# Design review: a nanobody against a DUF3489 domain-containing protein

The starting design is a 116-residue nanobody that sits across a helix and the neighbouring strands of its target, a DUF3489 domain-containing protein.

Target sequence: MPPRNPTQDELLALLDKLPCGGTAQELVTGLACSGTKLKQLLVPLIVAGEVFSEPIRHPATGKPTNVFKRKRND

Starting nanobody: EVQLVESGGGLVQAGGSLGLSCSASGLISDFIDRGWYRQAPGKQREFVARINLNGRIYYADTVKGRFTISRDNAKNTVYLQMNSLKPEDTAVYYCSSLDYDLRVYWGQGTLVTVSS

Numbering is sequential along each chain and follows no antibody scheme. All structures and binding effects are computed rather than measured, and may be mistaken.

Binder Ile32, Leu53, Leu98 and Tyr100 cover a hydrophobic face of the target helix, formed by Val43, Ile46 and Val47. CDR2 hydrogen-bonds to backbone at the end of that helix, CDR3 reaches target Lys39 and Phe68, and framework Tyr37 and Trp106 rest against target Pro55. Each mutant is compared with the parent sequence, meaning the best design so far, and all substitutions are in the binder.

## 1. Leu102 to Ser

The Leu102 to Ser mutant is predicted to be a far weaker binder than the parent sequence. This CDR3 leucine lies against target Lys39, Leu42 and Phe68, whereas the mutant has no reliable bound position. Small, polar serine probably cannot fill that hydrophobic site, and leucine stays.

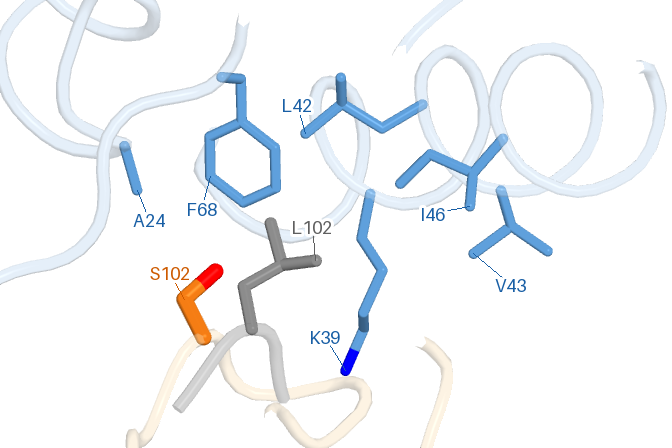
Leu102 to Ser near target Lys39, Leu42 and Phe68, with the old side chain gray, the new one orange and target residues blue. Throughout, dashed lines are the polar contacts of just the one model drawn; a bond that most other predictions lack is treated as absent in the text.

## 2. Tyr58 to Lys and Leu102 to Met

Carrying Tyr58 to Lys and Leu102 to Met, the binder is severely impaired in predicted binding. Tyr58 in CDR2 only grazes target Ala48, Gly49 and Phe52, and the mutant cannot be placed with confidence. Methionine may fit the leucine site poorly, but lysine could also contribute. Neither is kept.

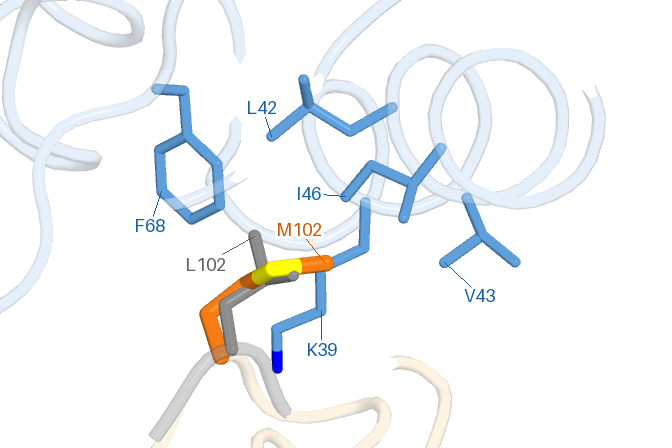
Leu102 to Met beside target Lys39, Leu42 and Phe68.

## 3. Asp101 to Glu

If you change Asp101 to Glu, predicted binding stays about level. Both acids form a salt bridge from CDR3 to target Lys39, suggesting that this contact tolerates extra length. The parent sequence keeps aspartate.

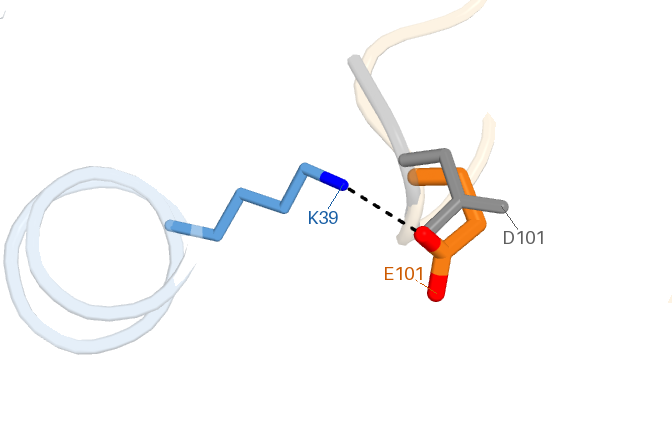
Asp101 to Glu beside target Lys39.

## 4. Arg56 to Tyr and Tyr100 to Leu

Under Arg56 to Tyr and Tyr100 to Leu, modelled binding is essentially unaffected. Position 56 trades a hydrogen bond to the backbone of target Ala48 for packing against it, while position 100 gives up most of its contact with target Val43. Neither original contact appears essential, and neither substitution is adopted.

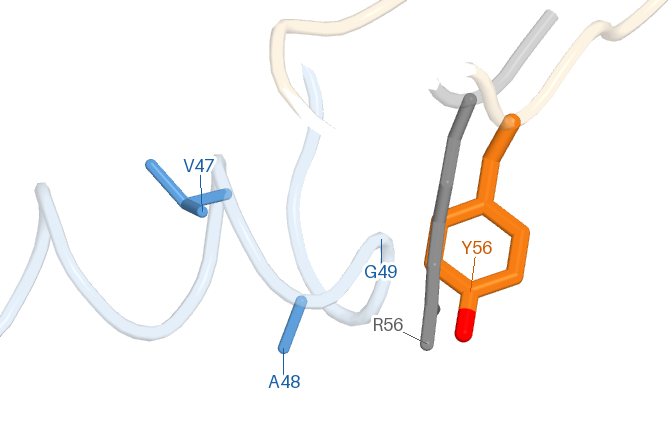
Arg56 to Tyr beside target Val47, Ala48 and Gly49.

## 5. Asn52 to Ser and Tyr58 to Asp

The mutant with Asn52 to Ser and Tyr58 to Asp is predicted to be a stronger binder than the parent sequence. The nanobody shifts, and the hydrogen bond from position 52 moves from the backbone of target Ile46 to that of Val47. Asp58 replaces a glancing contact with a salt bridge to target Lys71.

Binder Asn54 also gains a main-chain hydrogen bond with target Val47, while binder Arg56 loses its bond to target Ala48 and settles against Gly49. Charge pairing and a closer CDR2 fit may both help. The substitutions go forward together.

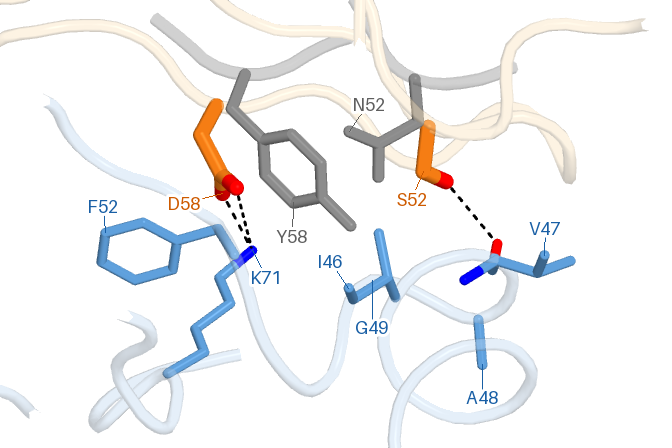
Asn52 to Ser and Tyr58 to Asp with target Ile46, Val47 and Lys71.

## 6. Asp33 to Gln

Carrying Asp33 to Gln, the binder is improved in predicted binding. The CDR1 aspartate only brushes target Ile46, whereas glutamine lies along target Phe52 and Ser53 and hydrogen-bonds to the Ser53 backbone. A longer, neutral side chain that can donate hydrogen bonds seems to suit this strand, and Gln33 is kept.

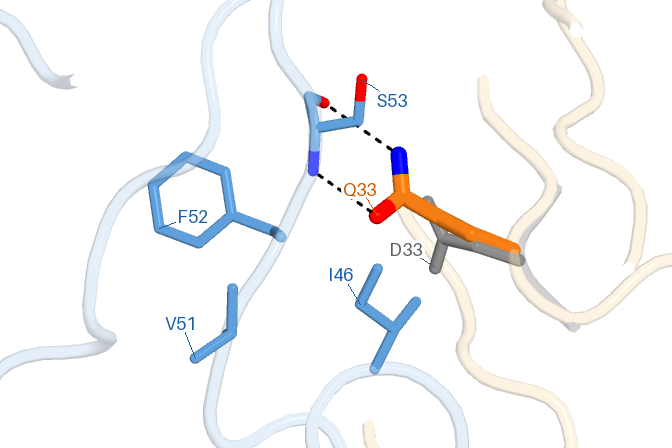
Asp33 to Gln with target Ile46, Phe52 and Ser53.

## 7. Tyr100 to Gln

If you change Tyr100 to Gln, computed binding hardly moves. Glutamine loses most of the ring's contact with target Val43, as leucine does, so that contact probably contributes little. Tyrosine remains.

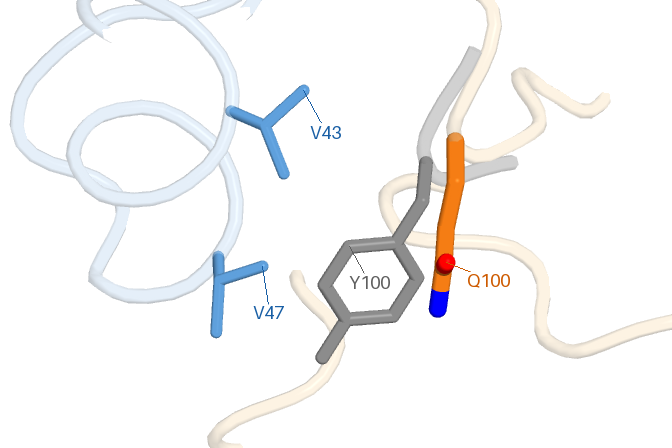
Tyr100 to Gln near target Val43 and Val47.

## 8. Arg50 to Ser and Asp101 to Leu

Under Arg50 to Ser and Asp101 to Leu, predicted binding is far worse. In the parent sequence, Arg50 leans on target Phe52 and Asp101 pairs with target Lys39. The mutant yields no dependable complex. Serine lacks the reach and leucine the charge, so either could be responsible, and both are dropped.

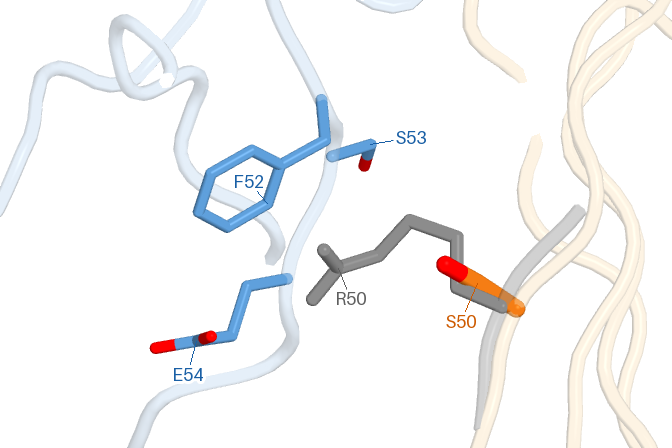
Arg50 to Ser, overlaid on the earlier design's pose, near target Phe52, Ser53 and Glu54.

## 9. Ser52 to Ile and Tyr100 to Val

The mutant with Ser52 to Ile and Tyr100 to Val is predicted to be a much weaker binder. Isoleucine touches target Val47 but cannot make serine's hydrogen bond, and binder Asn54 exchanges its main-chain bond to that residue for a side-chain one. Val100 scarcely reaches target Val43. Since position 100 tolerates other replacements, bulk at 52 is the likelier cause. Neither substitution is retained.

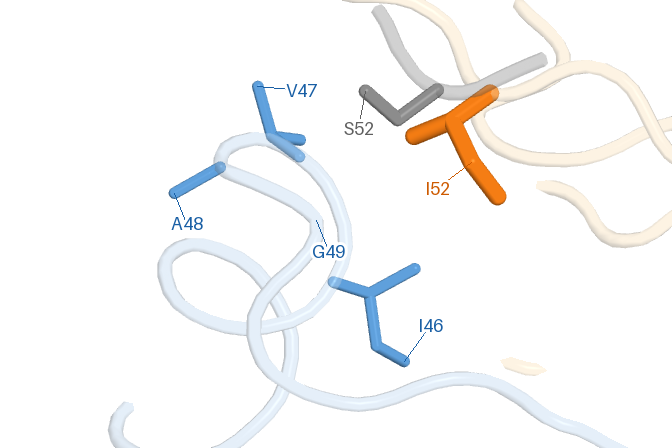
Ser52 to Ile beside target Ile46, Val47 and Ala48.

## 10. Leu53 to Tyr and Val104 to Gln

Carrying Leu53 to Tyr and Val104 to Gln, the binder is improved in modelled binding. Tyrosine maintains the CDR2 contact with target Val47, and glutamine in CDR3 hydrogen-bonds to target Asn66, which valine merely touches. Pairing the two amides is a plausible gain, although the ring may also help. Both enter the parent sequence.

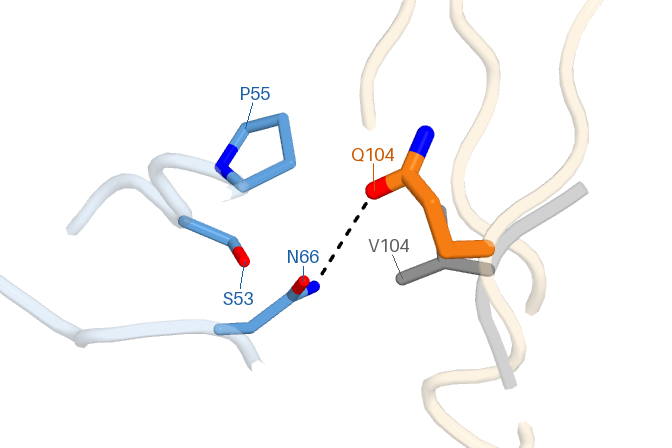
Val104 to Gln with target Ser53, Pro55 and Asn66.

## 11. Tyr53 to Phe and Ser96 to Phe

If you change Tyr53 to Phe and Ser96 to Phe, predicted binding goes up. Phe53 stays on target Val47. At the base of CDR3, Ser96 by now has no consistent partner, whereas phenylalanine reaches target Pro55, whose ring is a good surface for an aromatic group. Target Glu54 also gains a hydrogen bond from binder Tyr37 and a salt bridge with binder Arg50. Both substitutions are kept.

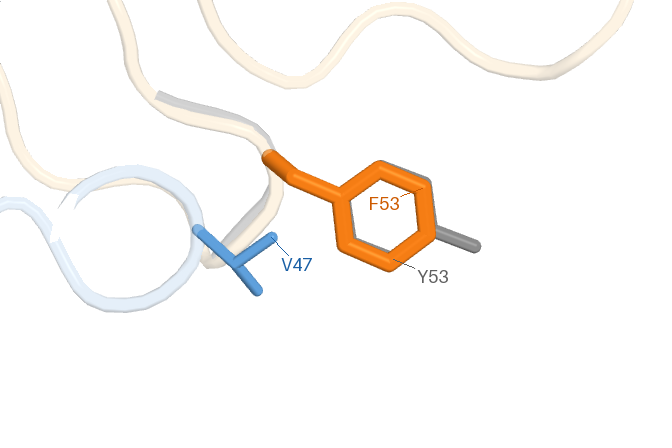
Tyr53 to Phe beside target Val47.

## 12. Asp101 to Tyr and Leu102 to Met

Under Asp101 to Tyr and Leu102 to Met, computed binding is far worse, and no trustworthy bound arrangement emerges. The pair removes the charge facing target Lys39 and reshapes the side chain against target Phe68. Either might unseat CDR3, and the parent sequence stands.

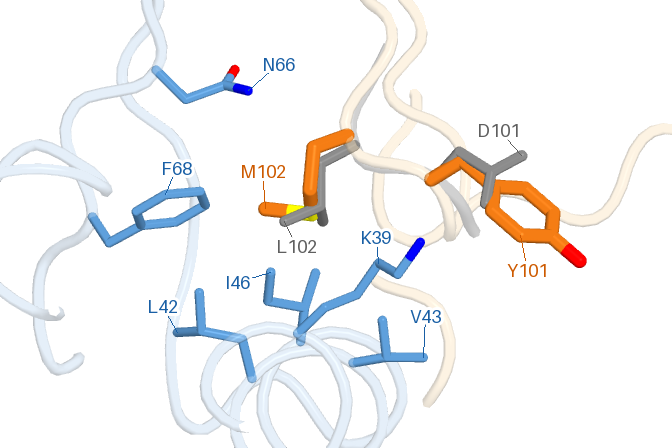
Asp101 to Tyr and Leu102 to Met, overlaid on the earlier design's pose, near target Lys39, Asn66 and Phe68.

## 13. Arg56 to Trp and Leu98 to Val

The mutant with Arg56 to Trp and Leu98 to Val is predicted to be a weaker binder. Tryptophan still meets target Gly49 and Lys71 and removes a positive charge near the lysine, yet binder Ile57 loses its backbone hydrogen bond to that lysine and Asp58 its salt bridge. The shorter Val98 also lets go of target Ile46. These losses may outweigh any relief of repulsion, and the pair is discarded.

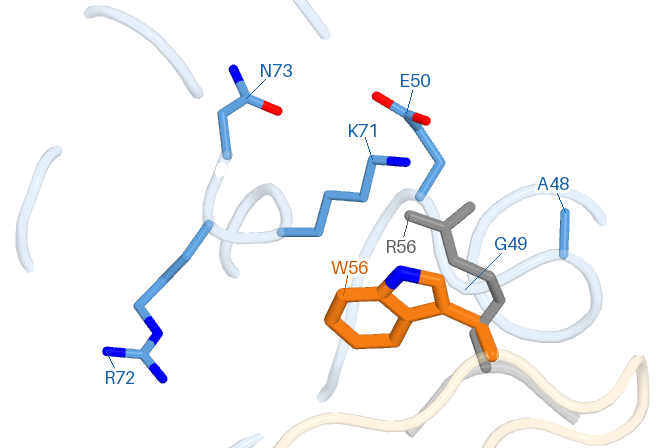
Arg56 to Trp near target Gly49 and Lys71.

## 14. Phe96 to Val

Carrying Phe96 to Val, the binder is impaired in predicted binding. Valine does not sustain the contact with target Pro55. This single substitution supports a contribution from the large ring itself, so Phe96 stays.

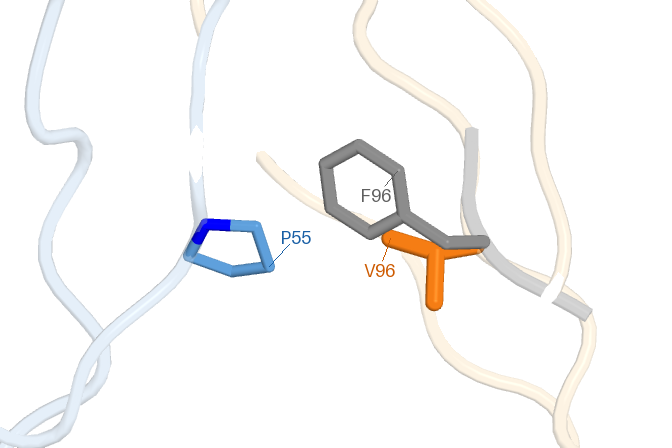
Phe96 to Val near target Pro55.

## 15. Ile32 to Val and Phe96 to Arg

If you change Ile32 to Val and Phe96 to Arg, predicted binding falls sharply. Ile32 spans target Val43, Ile46 and Val47, but valine retains only Val43. Arginine fails to hold target Pro55, and binder Gln104 loses its hydrogen bonds to target Thr65 and Asn66. Poorer packing on both helix and strand probably explains the drop. Neither is carried forward.

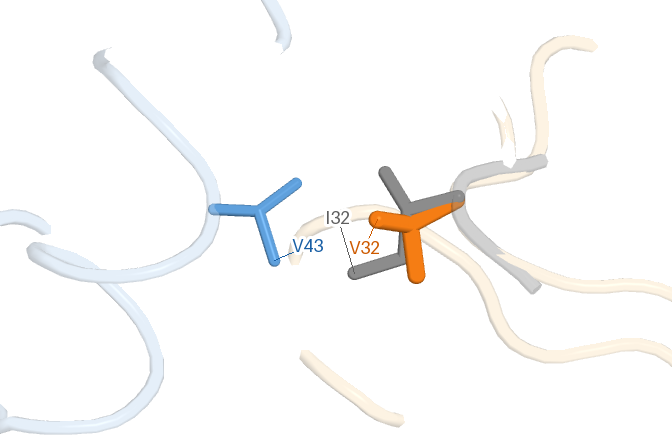
Ile32 to Val near target Val43, with the old binder overlaid on the new pose.

## 16. Gln33 to Asp and Asn54 to Phe

Under Gln33 to Asp and Asn54 to Phe, modelled binding is far worse, and the nanobody's placement becomes uncertain. The reversion removes the glutamine that bonds to target Ser53, which probably costs the earlier gain. Phenylalanine may also crowd target Val47 and Ala48, where asparagine fits closely. Both are rejected.

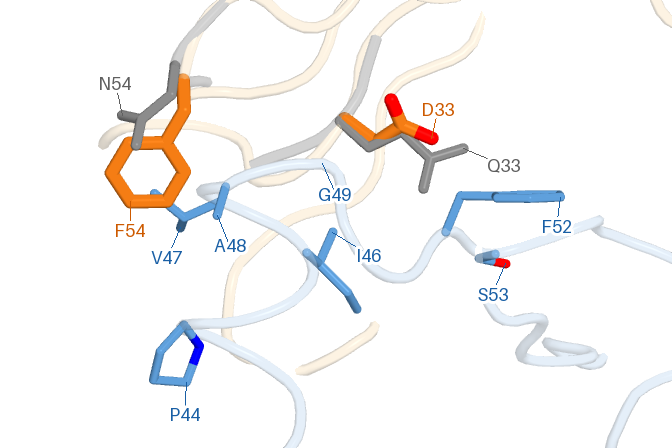
Gln33 to Asp and Asn54 to Phe, overlaid on the earlier design's pose, near target Val47, Ala48, Phe52 and Ser53.

## 17. Tyr100 to Ile and Leu102 to Asp

The mutant with Tyr100 to Ile and Leu102 to Asp is predicted to be a far weaker binder, with no well-defined complex. Tyr100 now covers target Val43 and Val47, so its loss may count. The stronger suspect is aspartate, which puts a charge where leucine packs against target Phe68, and nearby target Lys39 apparently offers no rescue. The parent sequence is unchanged.

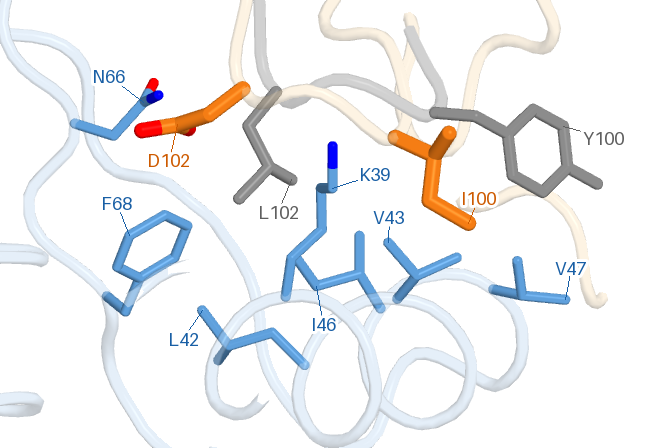
Tyr100 to Ile and Leu102 to Asp, overlaid on the earlier design's pose, near target Lys39, Val43, Val47 and Phe68.

## What the target wants

The best design is mutant 11, predicted to bind far better than the start through a confidently modelled interface. It carries Asp33 to Gln, Asn52 to Ser, Leu53 to Phe, Tyr58 to Asp, Ser96 to Phe and Val104 to Gln.

Final nanobody: EVQLVESGGGLVQAGGSLGLSCSASGLISDFIQRGWYRQAPGKQREFVARISFNGRIDYADTVKGRFTISRDNAKNTVYLQMNSLKPEDTAVYYCFSLDYDLRQYWGQGTLVTVSS

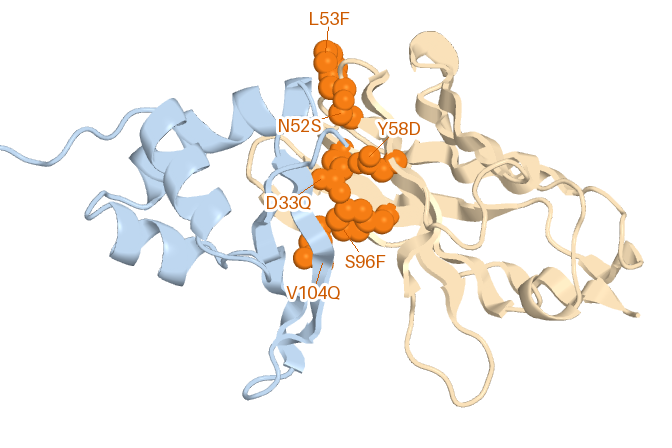
The final complex, with the target pale blue, the binder pale orange and side chains that differ from the start as orange spheres.

The predictions favor hydrophobic side chains large enough to reach the target's nonpolar surfaces. Single substitutions support Leu102 against target Lys39 and Phe68, and Phe96 against target Pro55. Paired substitutions suggest keeping Ile32 and Leu98 on the helix, with an aromatic at 53 over target Val47.

Around that core, they favor well-matched polar groups, most clearly Gln33 on the backbone of target Ser53. With less certainty, they favor compact Ser52 and Asn54 on the backbone of target Val47, Gln104 at target Asn66, and complementary charges: Asp58 for target Lys71, Arg50 for target Glu54, and either acid at 101 for target Lys39.

Binder position 100 appears to allow some variety. The predictions argue against replacing Leu102 or Phe96 and, on evidence from pairs alone, against adding bulk at 52 or 54, shortening 32 or 98, or removing the charge at 50 or 101.